# Refining a minibinder against a DUF1540 domain-containing protein

The starting design is a 90-residue minibinder that lays its beta strands and the loops near both of its ends against a DUF1540 domain-containing protein from Eubacteriales. No experiment backs the structures or outcomes described here; all are predictions from a model.

Target sequence: MTRLDCTVTSCLYNKERCCCKDNIEVTGDHARHSRDTCCISFRERTADGVRSSVDIPTKNTDVICQAVECTFNENCHCQAKHISVAGGAACDCRETECATFRCKCE

Starting binder: NPNMLYYIPLLGAVIDLKGRVISVQLFLLNGRYLVELYEWNDKTRKLKTLKKEYLKSYSEAKRIFEKVVSEVKEKYGAEGEIEEDEYNVN

Predicted complex (target, then binder):
């Protein structure tokens, strides 16, 4: 479990810079930089204002992570106590990133 | 979109206090730097902003960020370990 901050305000699940999902998935199995990762749980908030059934936000999130080159990755799970996901005006997940990513190669 | 909040996280300091999170964050937001101190409560699932300050330069914002982090360490450092991050966004 990880304390998650998320500044992707265009995400359907974003509420007050928190996520309404109890778990997320971050990709980037060959990532060497933060920008090589993304949150594939991202879903763009619709322009017509239609809201899905958005749950109550959480600060305690289970992060499944494919970025095996990250120092915090253990068995495809994030072991960092806190992470930040960035990509404010993202239109799809490729414009999001784990800002906390740190490559083992550094 | 002039009303879209474009938070770019630059620095963070977070302390987990069993059921509460105290966080100091430095953002770049719409051409200004924002230092924010907030408290999250796991029971109520609400975030409460405790301090908020906008600054025009990174060096001044970093000084304010470090000052607020020192205050948090003084107040809460016996209850938990603070975790400081330098974020890798462009």

The binder's Asp16 and Asp42 form salt bridges with the target's Arg3, while its Glu36 and Tyr7 engage the target's Arg17. Binder Trp40 rests on target Cys18 and the stretch from Pro57 to Lys59, binder Val14 meets target His82, and the binder's C-terminal tail runs along target Ala99. Each trial is compared with the parent, meaning the best design up to that point.

## The target's Arg17 and the binder's N-terminal loop

Trial 1, Y7F/E36N/E83R, is a large predicted loss. The model finds no convincing pose, so only the parent's contacts offer clues. Phenylalanine lacks the hydroxyl with which the binder's loop residue Tyr7 can hydrogen-bond to target Arg17, and asparagine cannot sustain the salt bridge from Glu36 on strand 3 to that arginine. On strand 5, Arg83 brings a positive charge to a position that lay against target Lys81. Any of these could contribute.

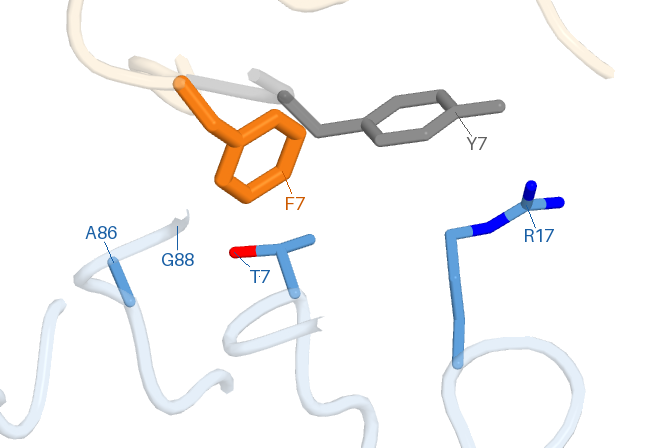
Y7F overlaid on the parent's pose near target Thr7, Arg17, Ala86 and Gly88, with the old side chain gray, the new one orange and target residues blue. Each close-up shows one of several predicted models, with close polar atoms joined by dashes; some don't hold up in repeat predictions, and the text doesn't count them.

Trial 2, Q25V/F27M/E36R, is far less likely to bind, by the model, and also yields no reliable pose. On the parent's strand 2, Gln25 only grazes target Asp5 and His82, and Phe27 rests on target Thr7. The charge reversal at binder position 36 is the most obvious suspect, since it could turn attraction to target Arg17 into repulsion, but it is not tested alone.

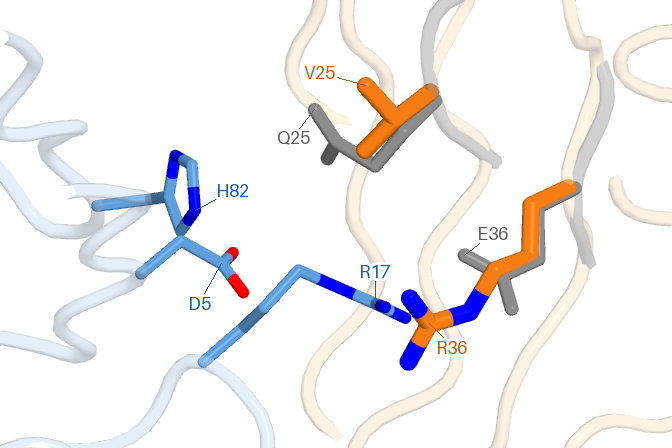
E36R and Q25V overlaid on the parent's pose, with target Asp5, Arg17 and His82.

Trial 3, Y6N/V14I/T44V, is expected to enhance affinity and becomes the parent. In the binder's N-terminal loop, Asn6 trades tyrosine's packing against target Ala89 for a hydrogen bond to the backbone of target Gly88. A small amide plausibly suits that exposed backbone. Ile14 on strand 1 keeps the contact with target His82 using a slightly larger hydrophobic group, while loop position 44 has no lasting target contact before or after. Elsewhere, binder Trp40 and Leu47 pick up target Glu16, and target Lys59 leaves binder Tyr38 and gains binder Val21. The credit belongs to the set.

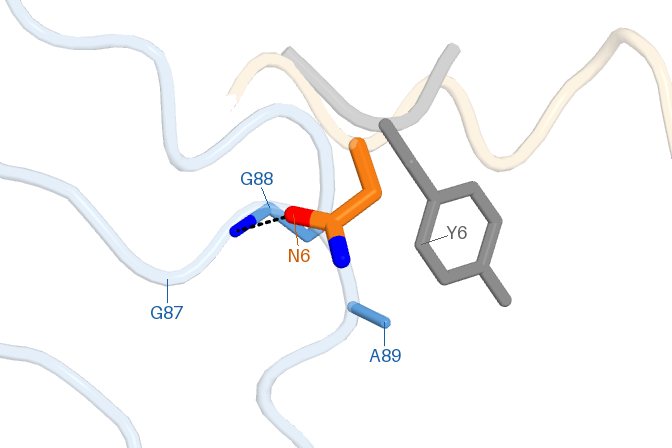
Y6N beside target Gly87, Gly88 and Ala89.

## Strand 1 and the two ends of the binder

Trial 4, I14N/R45I/Y87T, is expected to reduce affinity sharply. Binder Asn14 still meets target His82, but offers the ring a more polar surface. On strand 4, Ile45 lies against target Ile56 and Pro57, yet cannot donate the hydrogen bond that arginine made to the Pro57 backbone. In the tail, Thr87 keeps target Ala99 but loses tyrosine's reach to Ser84. The damage may well be cumulative.

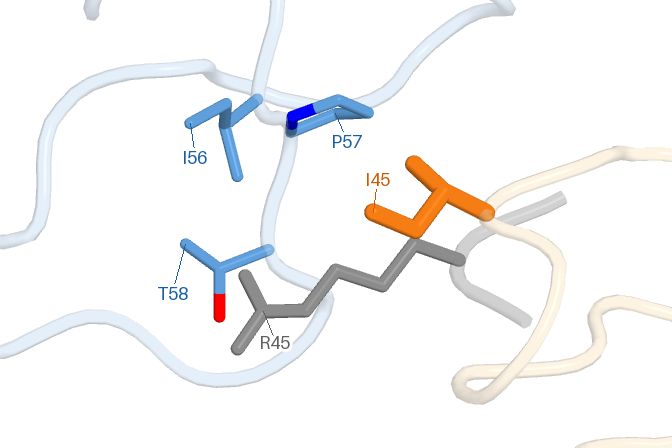
R45I with target Ile56, Pro57 and Thr58.

With D16Y/Y87I/N88W, trial 5 is another large predicted loss. No pose can be trusted. Tyrosine removes the charge that paired Asp16, on binder strand 1, with target Arg3. In the parent's tail, Tyr87 covers target Ser84 and Ala99, and Asn88 hydrogen-bonds to the backbone of target Ala99 and Phe101. A branched isoleucine followed by a bulky tryptophan may fit that stretch poorly.

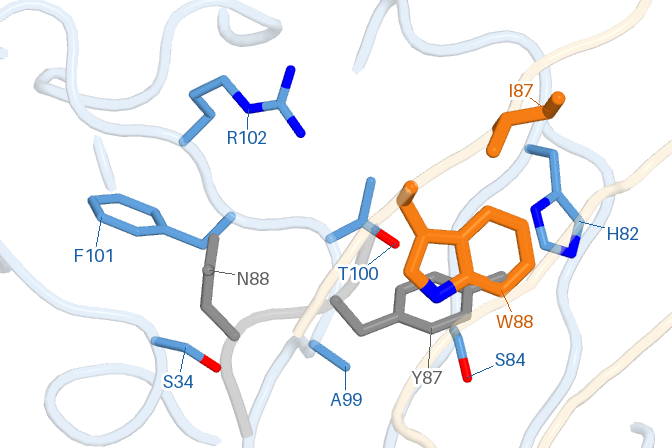
N88W and Y87I overlaid on the parent's pose, among target residues including Ser34, Ser84, Ala99 and Phe101.

Trial 6, Y7M/I14V, leaves predicted affinity about the same, and the parent stays. Binder Met7 keeps the packing and backbone hydrogen bond to target Thr7 but lets go of Arg17, while binder Val14 still touches target His82. Hydrogen bonds from binder Leu5 and Asn6 also disappear without evident cost. This suggests that neither tyrosine at position 7 nor the extra carbon at position 14 is essential.

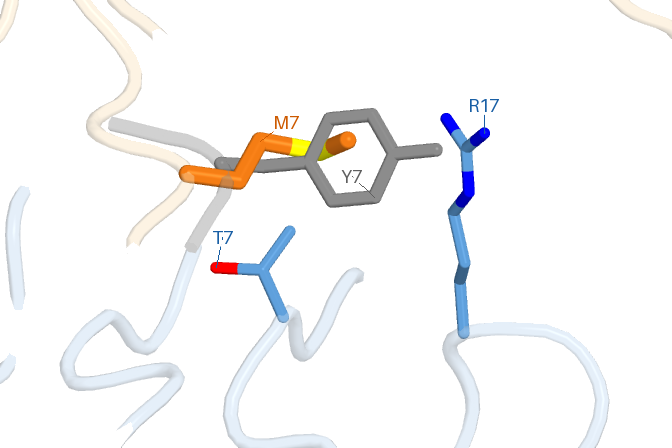
Y7M next to target Thr7 and Arg17.

## Around the target's Arg3, Asp5 and Lys59

Trial 7, N1S/V21E/Q25K, is more likely to bind, by the model, and takes over as parent. On binder strand 2, Val21 merely leaned on target Arg3 and Lys59, whereas Glu21 forms salt bridges with both and still packs against the lysine. Lys25 turns a glancing contact with target Asp5 into a salt bridge, as binder Tyr38 gives up its hydrogen bond to that aspartate. Binder Asp16 adds a hydrogen bond to target His82, and the N-terminal residue remains out of steady contact. Matching the target's charges is the likely explanation, though the two new charges cannot be judged separately.

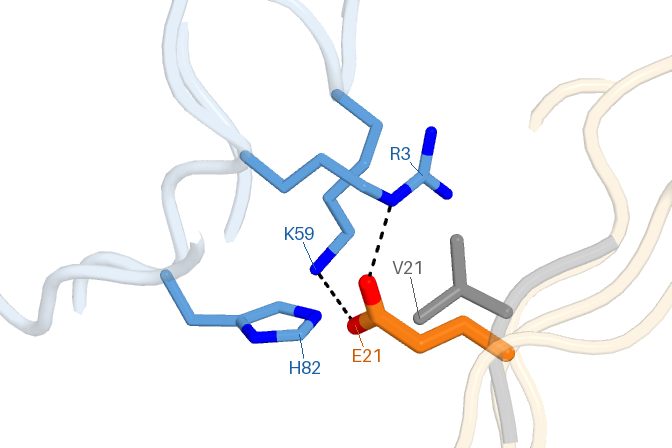
V21E with target Arg3, Lys59 and His82.

Trial 8, M4I/K67E, brings no real predicted change and is not kept. Isoleucine at binder loop position 4 touches target Ser10 just as methionine did, and position 67, on the binder's helix, has no steady target contact with either charge. Binder Tyr7 regains target Arg17 as Phe27 loses it, apparently to little effect.

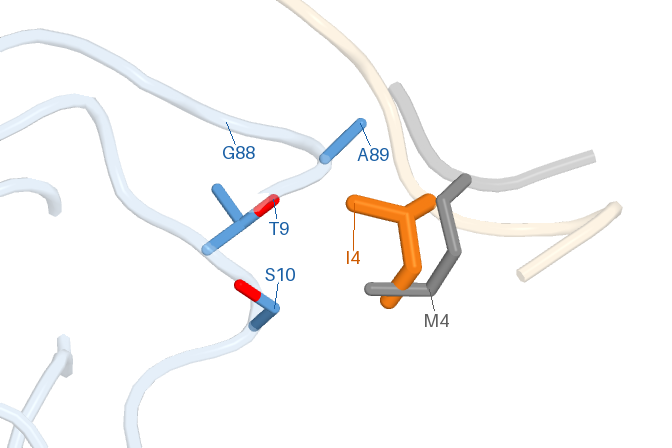
M4I near target Thr9, Ser10, Gly88 and Ala89.

Trial 9, E36Q/D42H/E83K, makes binding much less likely, by the model. The variant has no dependable pose. In the parent, Glu36 pairs with target Arg17, the loop residue Asp42 pairs with target Arg3, and Glu83 hydrogen-bonds to target His82. Stripping these acids and adding a lysine probably leaves the binder poorly matched to the target's basic side chains.

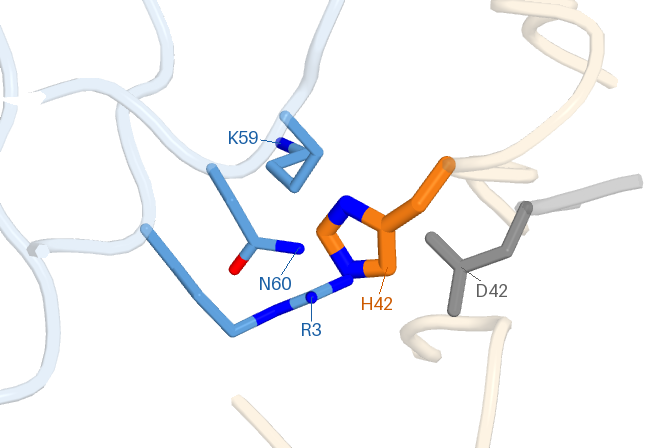
D42H overlaid on the parent's pose, with target Arg3, Lys59 and Asn60.

For trial 10, L5Y/D42Q, the result is a large predicted loss. Binder loop position 5 keeps its hydrogen bond to target Thr9, which uses the binder's backbone and so needs no particular side chain. Neutral Gln42, however, loses the salt bridge to target Arg3 and only brushes Lys59. Binder Asp16 also loses its hydrogen bond to target His82, and binder Glu21 sits close to the like-charged target Asp5. The contacts point toward position 42, although Tyr5 cannot be ruled out.

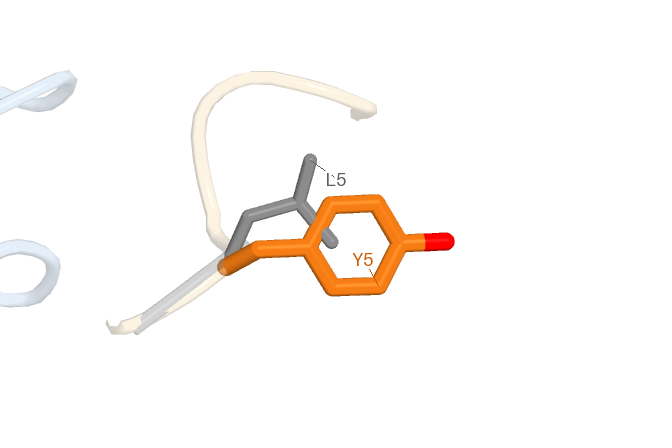
L5Y, with no target residue near enough to be drawn.

Trial 11, Y7N/E21Y/D42W, is expected to reduce affinity greatly. The model cannot settle on a pose. Aromatic rings replace the binder's Glu21 and Asp42, which both paired with target Arg3, and the salt bridge from Glu21 to target Lys59 is forfeited too. Asn7 also has less surface to offer target Thr7 than tyrosine did. Bulk seems a poor substitute for charge here.

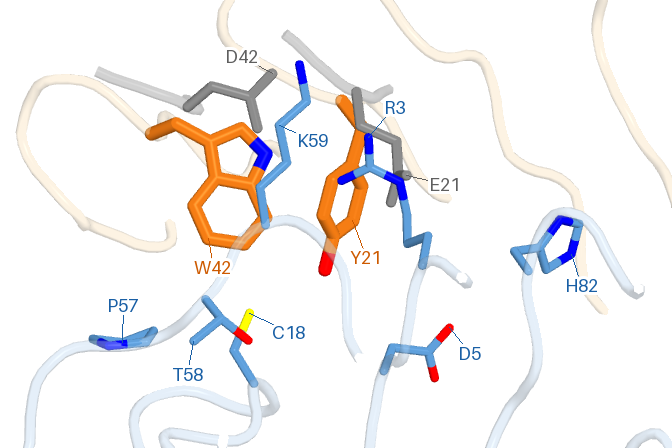
E21Y and D42W among target residues including Arg3, Asp5, Lys59 and His82.

## Strands 4 and 5 and their neighbours

Trial 12, D16W/L47Y/N88T, is much less likely to bind, by the model. Binder Trp16 lies against target Arg3 and His82 but loses aspartate's salt bridge and hydrogen bond to them. On strand 4, Tyr47 gives up leucine's hold on target Glu16, keeps Arg17, and reaches Cys18 and Lys59. In the tail, Thr88 hydrogen-bonds with target Ser34, Ala99 and Phe101, where asparagine had been only loosely engaged. These additions evidently fail to offset what is lost.

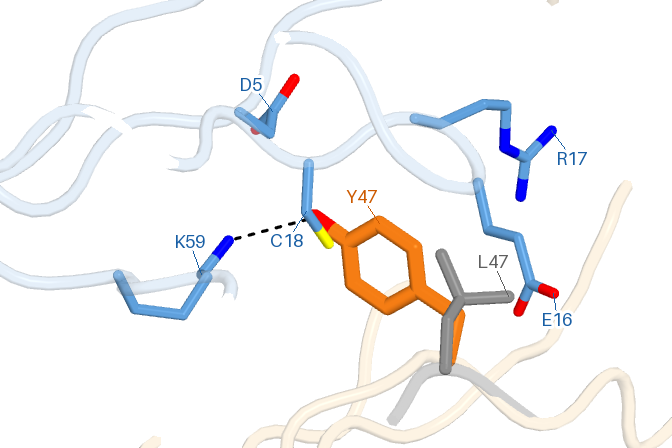
L47Y with target Asp5, Glu16, Arg17, Cys18 and Lys59.

In trial 13, R45Y/E81Y/N88Y gives a steep predicted loss. Like isoleucine before it, binder Tyr45 packs against target Ile56 and Pro57 without the hydrogen bond to the Pro57 backbone. Loop position 81 still has no steady partner, and Tyr88 makes a backbone hydrogen bond to target Ser34. Binder Asp42 gains a salt bridge to target Lys59, but Asp16, though unchanged, loses its bonds to target Arg3 and His82. Part of the cost may therefore be indirect.

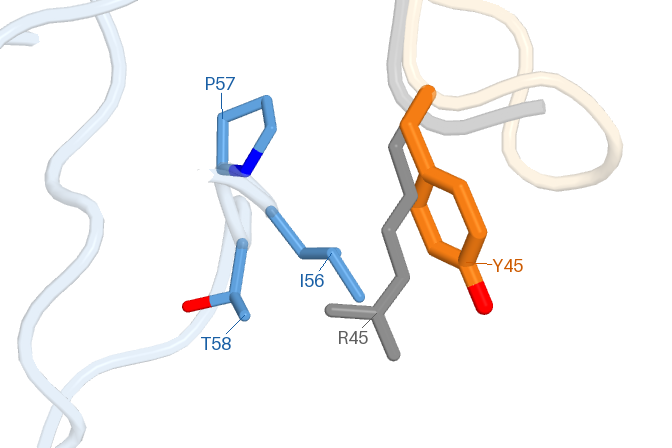
R45Y beside target Ile56, Pro57 and Thr58.

Trial 14, M4I/D85I, is a predicted gain and becomes the parent. The contacts do not explain why. Binder Ile4 has no steady contact where methionine touched target Ser10, and Ile85 on strand 5 only skims target His82, where aspartate had no lasting partner. Binder Phe27 and Glu83 even lose some packing. Isoleucine generally favors beta strands more than aspartate does, so it may steady strand 5. The neutral result with M4I in trial 8 also hints at position 85, but D85I is never tested alone.

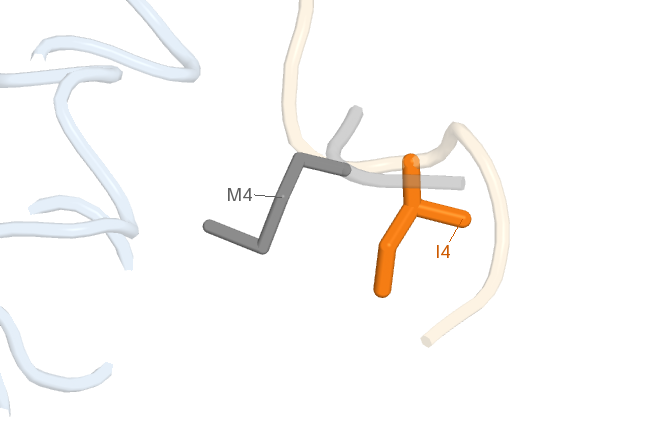
M4I, with the earlier binder overlaid on the new pose and no target residue close enough to show.

Trial 15, I14Y/E83Y, is expected to reduce affinity, so the parent stands. Binder Tyr14 stays on target His82 and adds a hydrogen bond to Asp5, while Tyr83 swaps glutamate's hydrogen bond to His82 for packing. Binder Asp16 again loses both target Arg3 and His82. The larger rings may crowd the histidine and disturb the polar contacts around it.

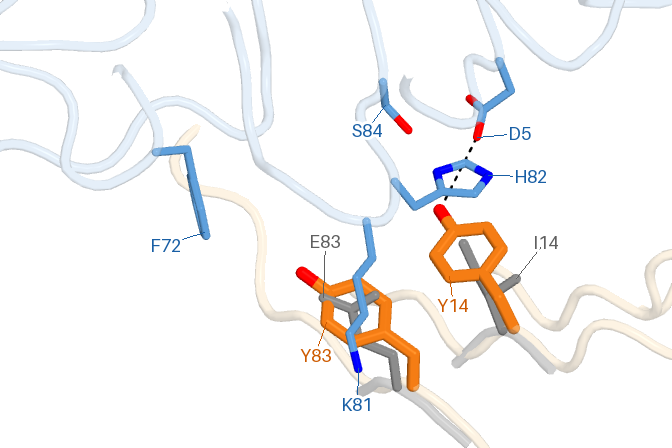
I14Y and E83Y with target Asp5, Phe72, Lys81, His82 and Ser84.

Trial 16, F27L/E36D/R45K, is less likely to bind, by the model, and is not carried forward. Binder position 27 touches the target only lightly either way. Asp36 preserves the salt bridge to target Arg17, but binder Lys52 now sits near that arginine, positive against positive. Lys45 keeps the charge and the contact with target Ile56, yet loses the hydrogen bond to the Pro57 backbone. Even conservative replacements may sacrifice useful reach and geometry.

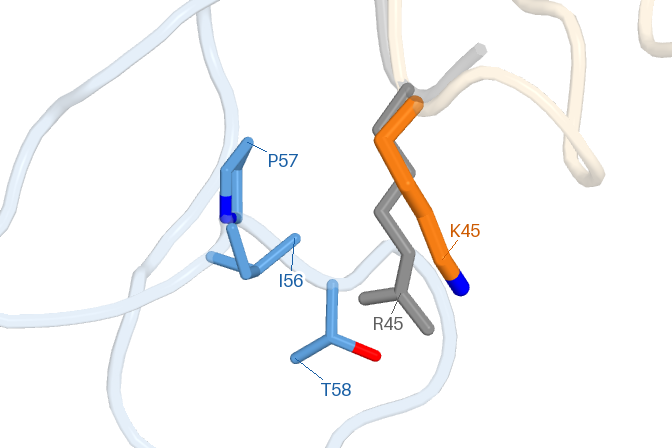
R45K near target Ile56, Pro57 and Thr58.

## The interface as a whole

The best design is the one from trial 14, which carries N1S/M4I/Y6N/V14I/V21E/Q25K/T44V/D85I. It is far more likely to bind than the starting design, by the model, and its interface is predicted with confidence.

Final binder: SPNILNYIPLLGAIIDLKGREISVKLFLLNGRYLVELYEWNDKVRKLKTLKKEYLKSYSEAKRIFEKVVSEVKEKYGAEGEIEEIEYNVN

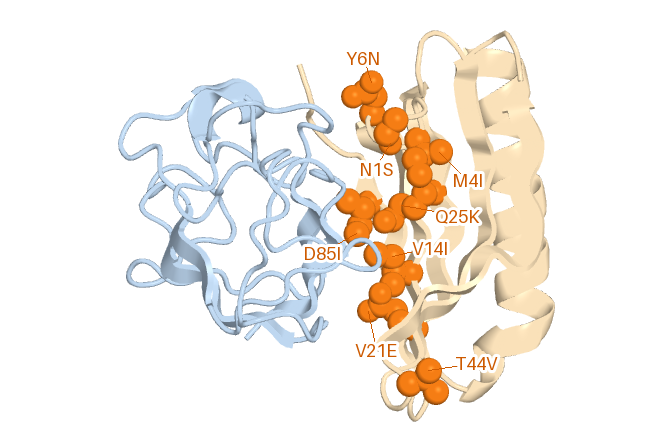
The final complex, with the target pale blue, the binder pale orange and the side chains that differ from the start as orange spheres.

The predictions favor, above all, a binder that complements the target's charges. That means acids at binder positions 16, 21 and 42 around target Arg3 and Lys59, glutamate at 36 for target Arg17, and lysine at 25 for target Asp5. They also favor arginine at binder position 45, since isoleucine, tyrosine and lysine all miss its hydrogen bond to the target's Pro57 backbone. These preferences are inferred from replacements made in groups.

Around target His82, the favored arrangement is a modest hydrophobic side chain at binder position 14, hydrogen bonds from Asp16 and Glu83, and isoleucine at 85. Binder Leu47 holds target Glu16 and Arg17, while Tyr87 and Asn88 secure the tail along target Ala99. Binder Trp40 covers target Cys18, Pro57 and Lys59, though it is never varied. Binder positions 4 and 7 appear to tolerate some hydrophobic alternatives.

The predictions argue against neutralizing or reversing the binder's interface acids, crowding target His82 with aromatic rings, and giving up a salt bridge or well-placed hydrogen bond for extra bulk.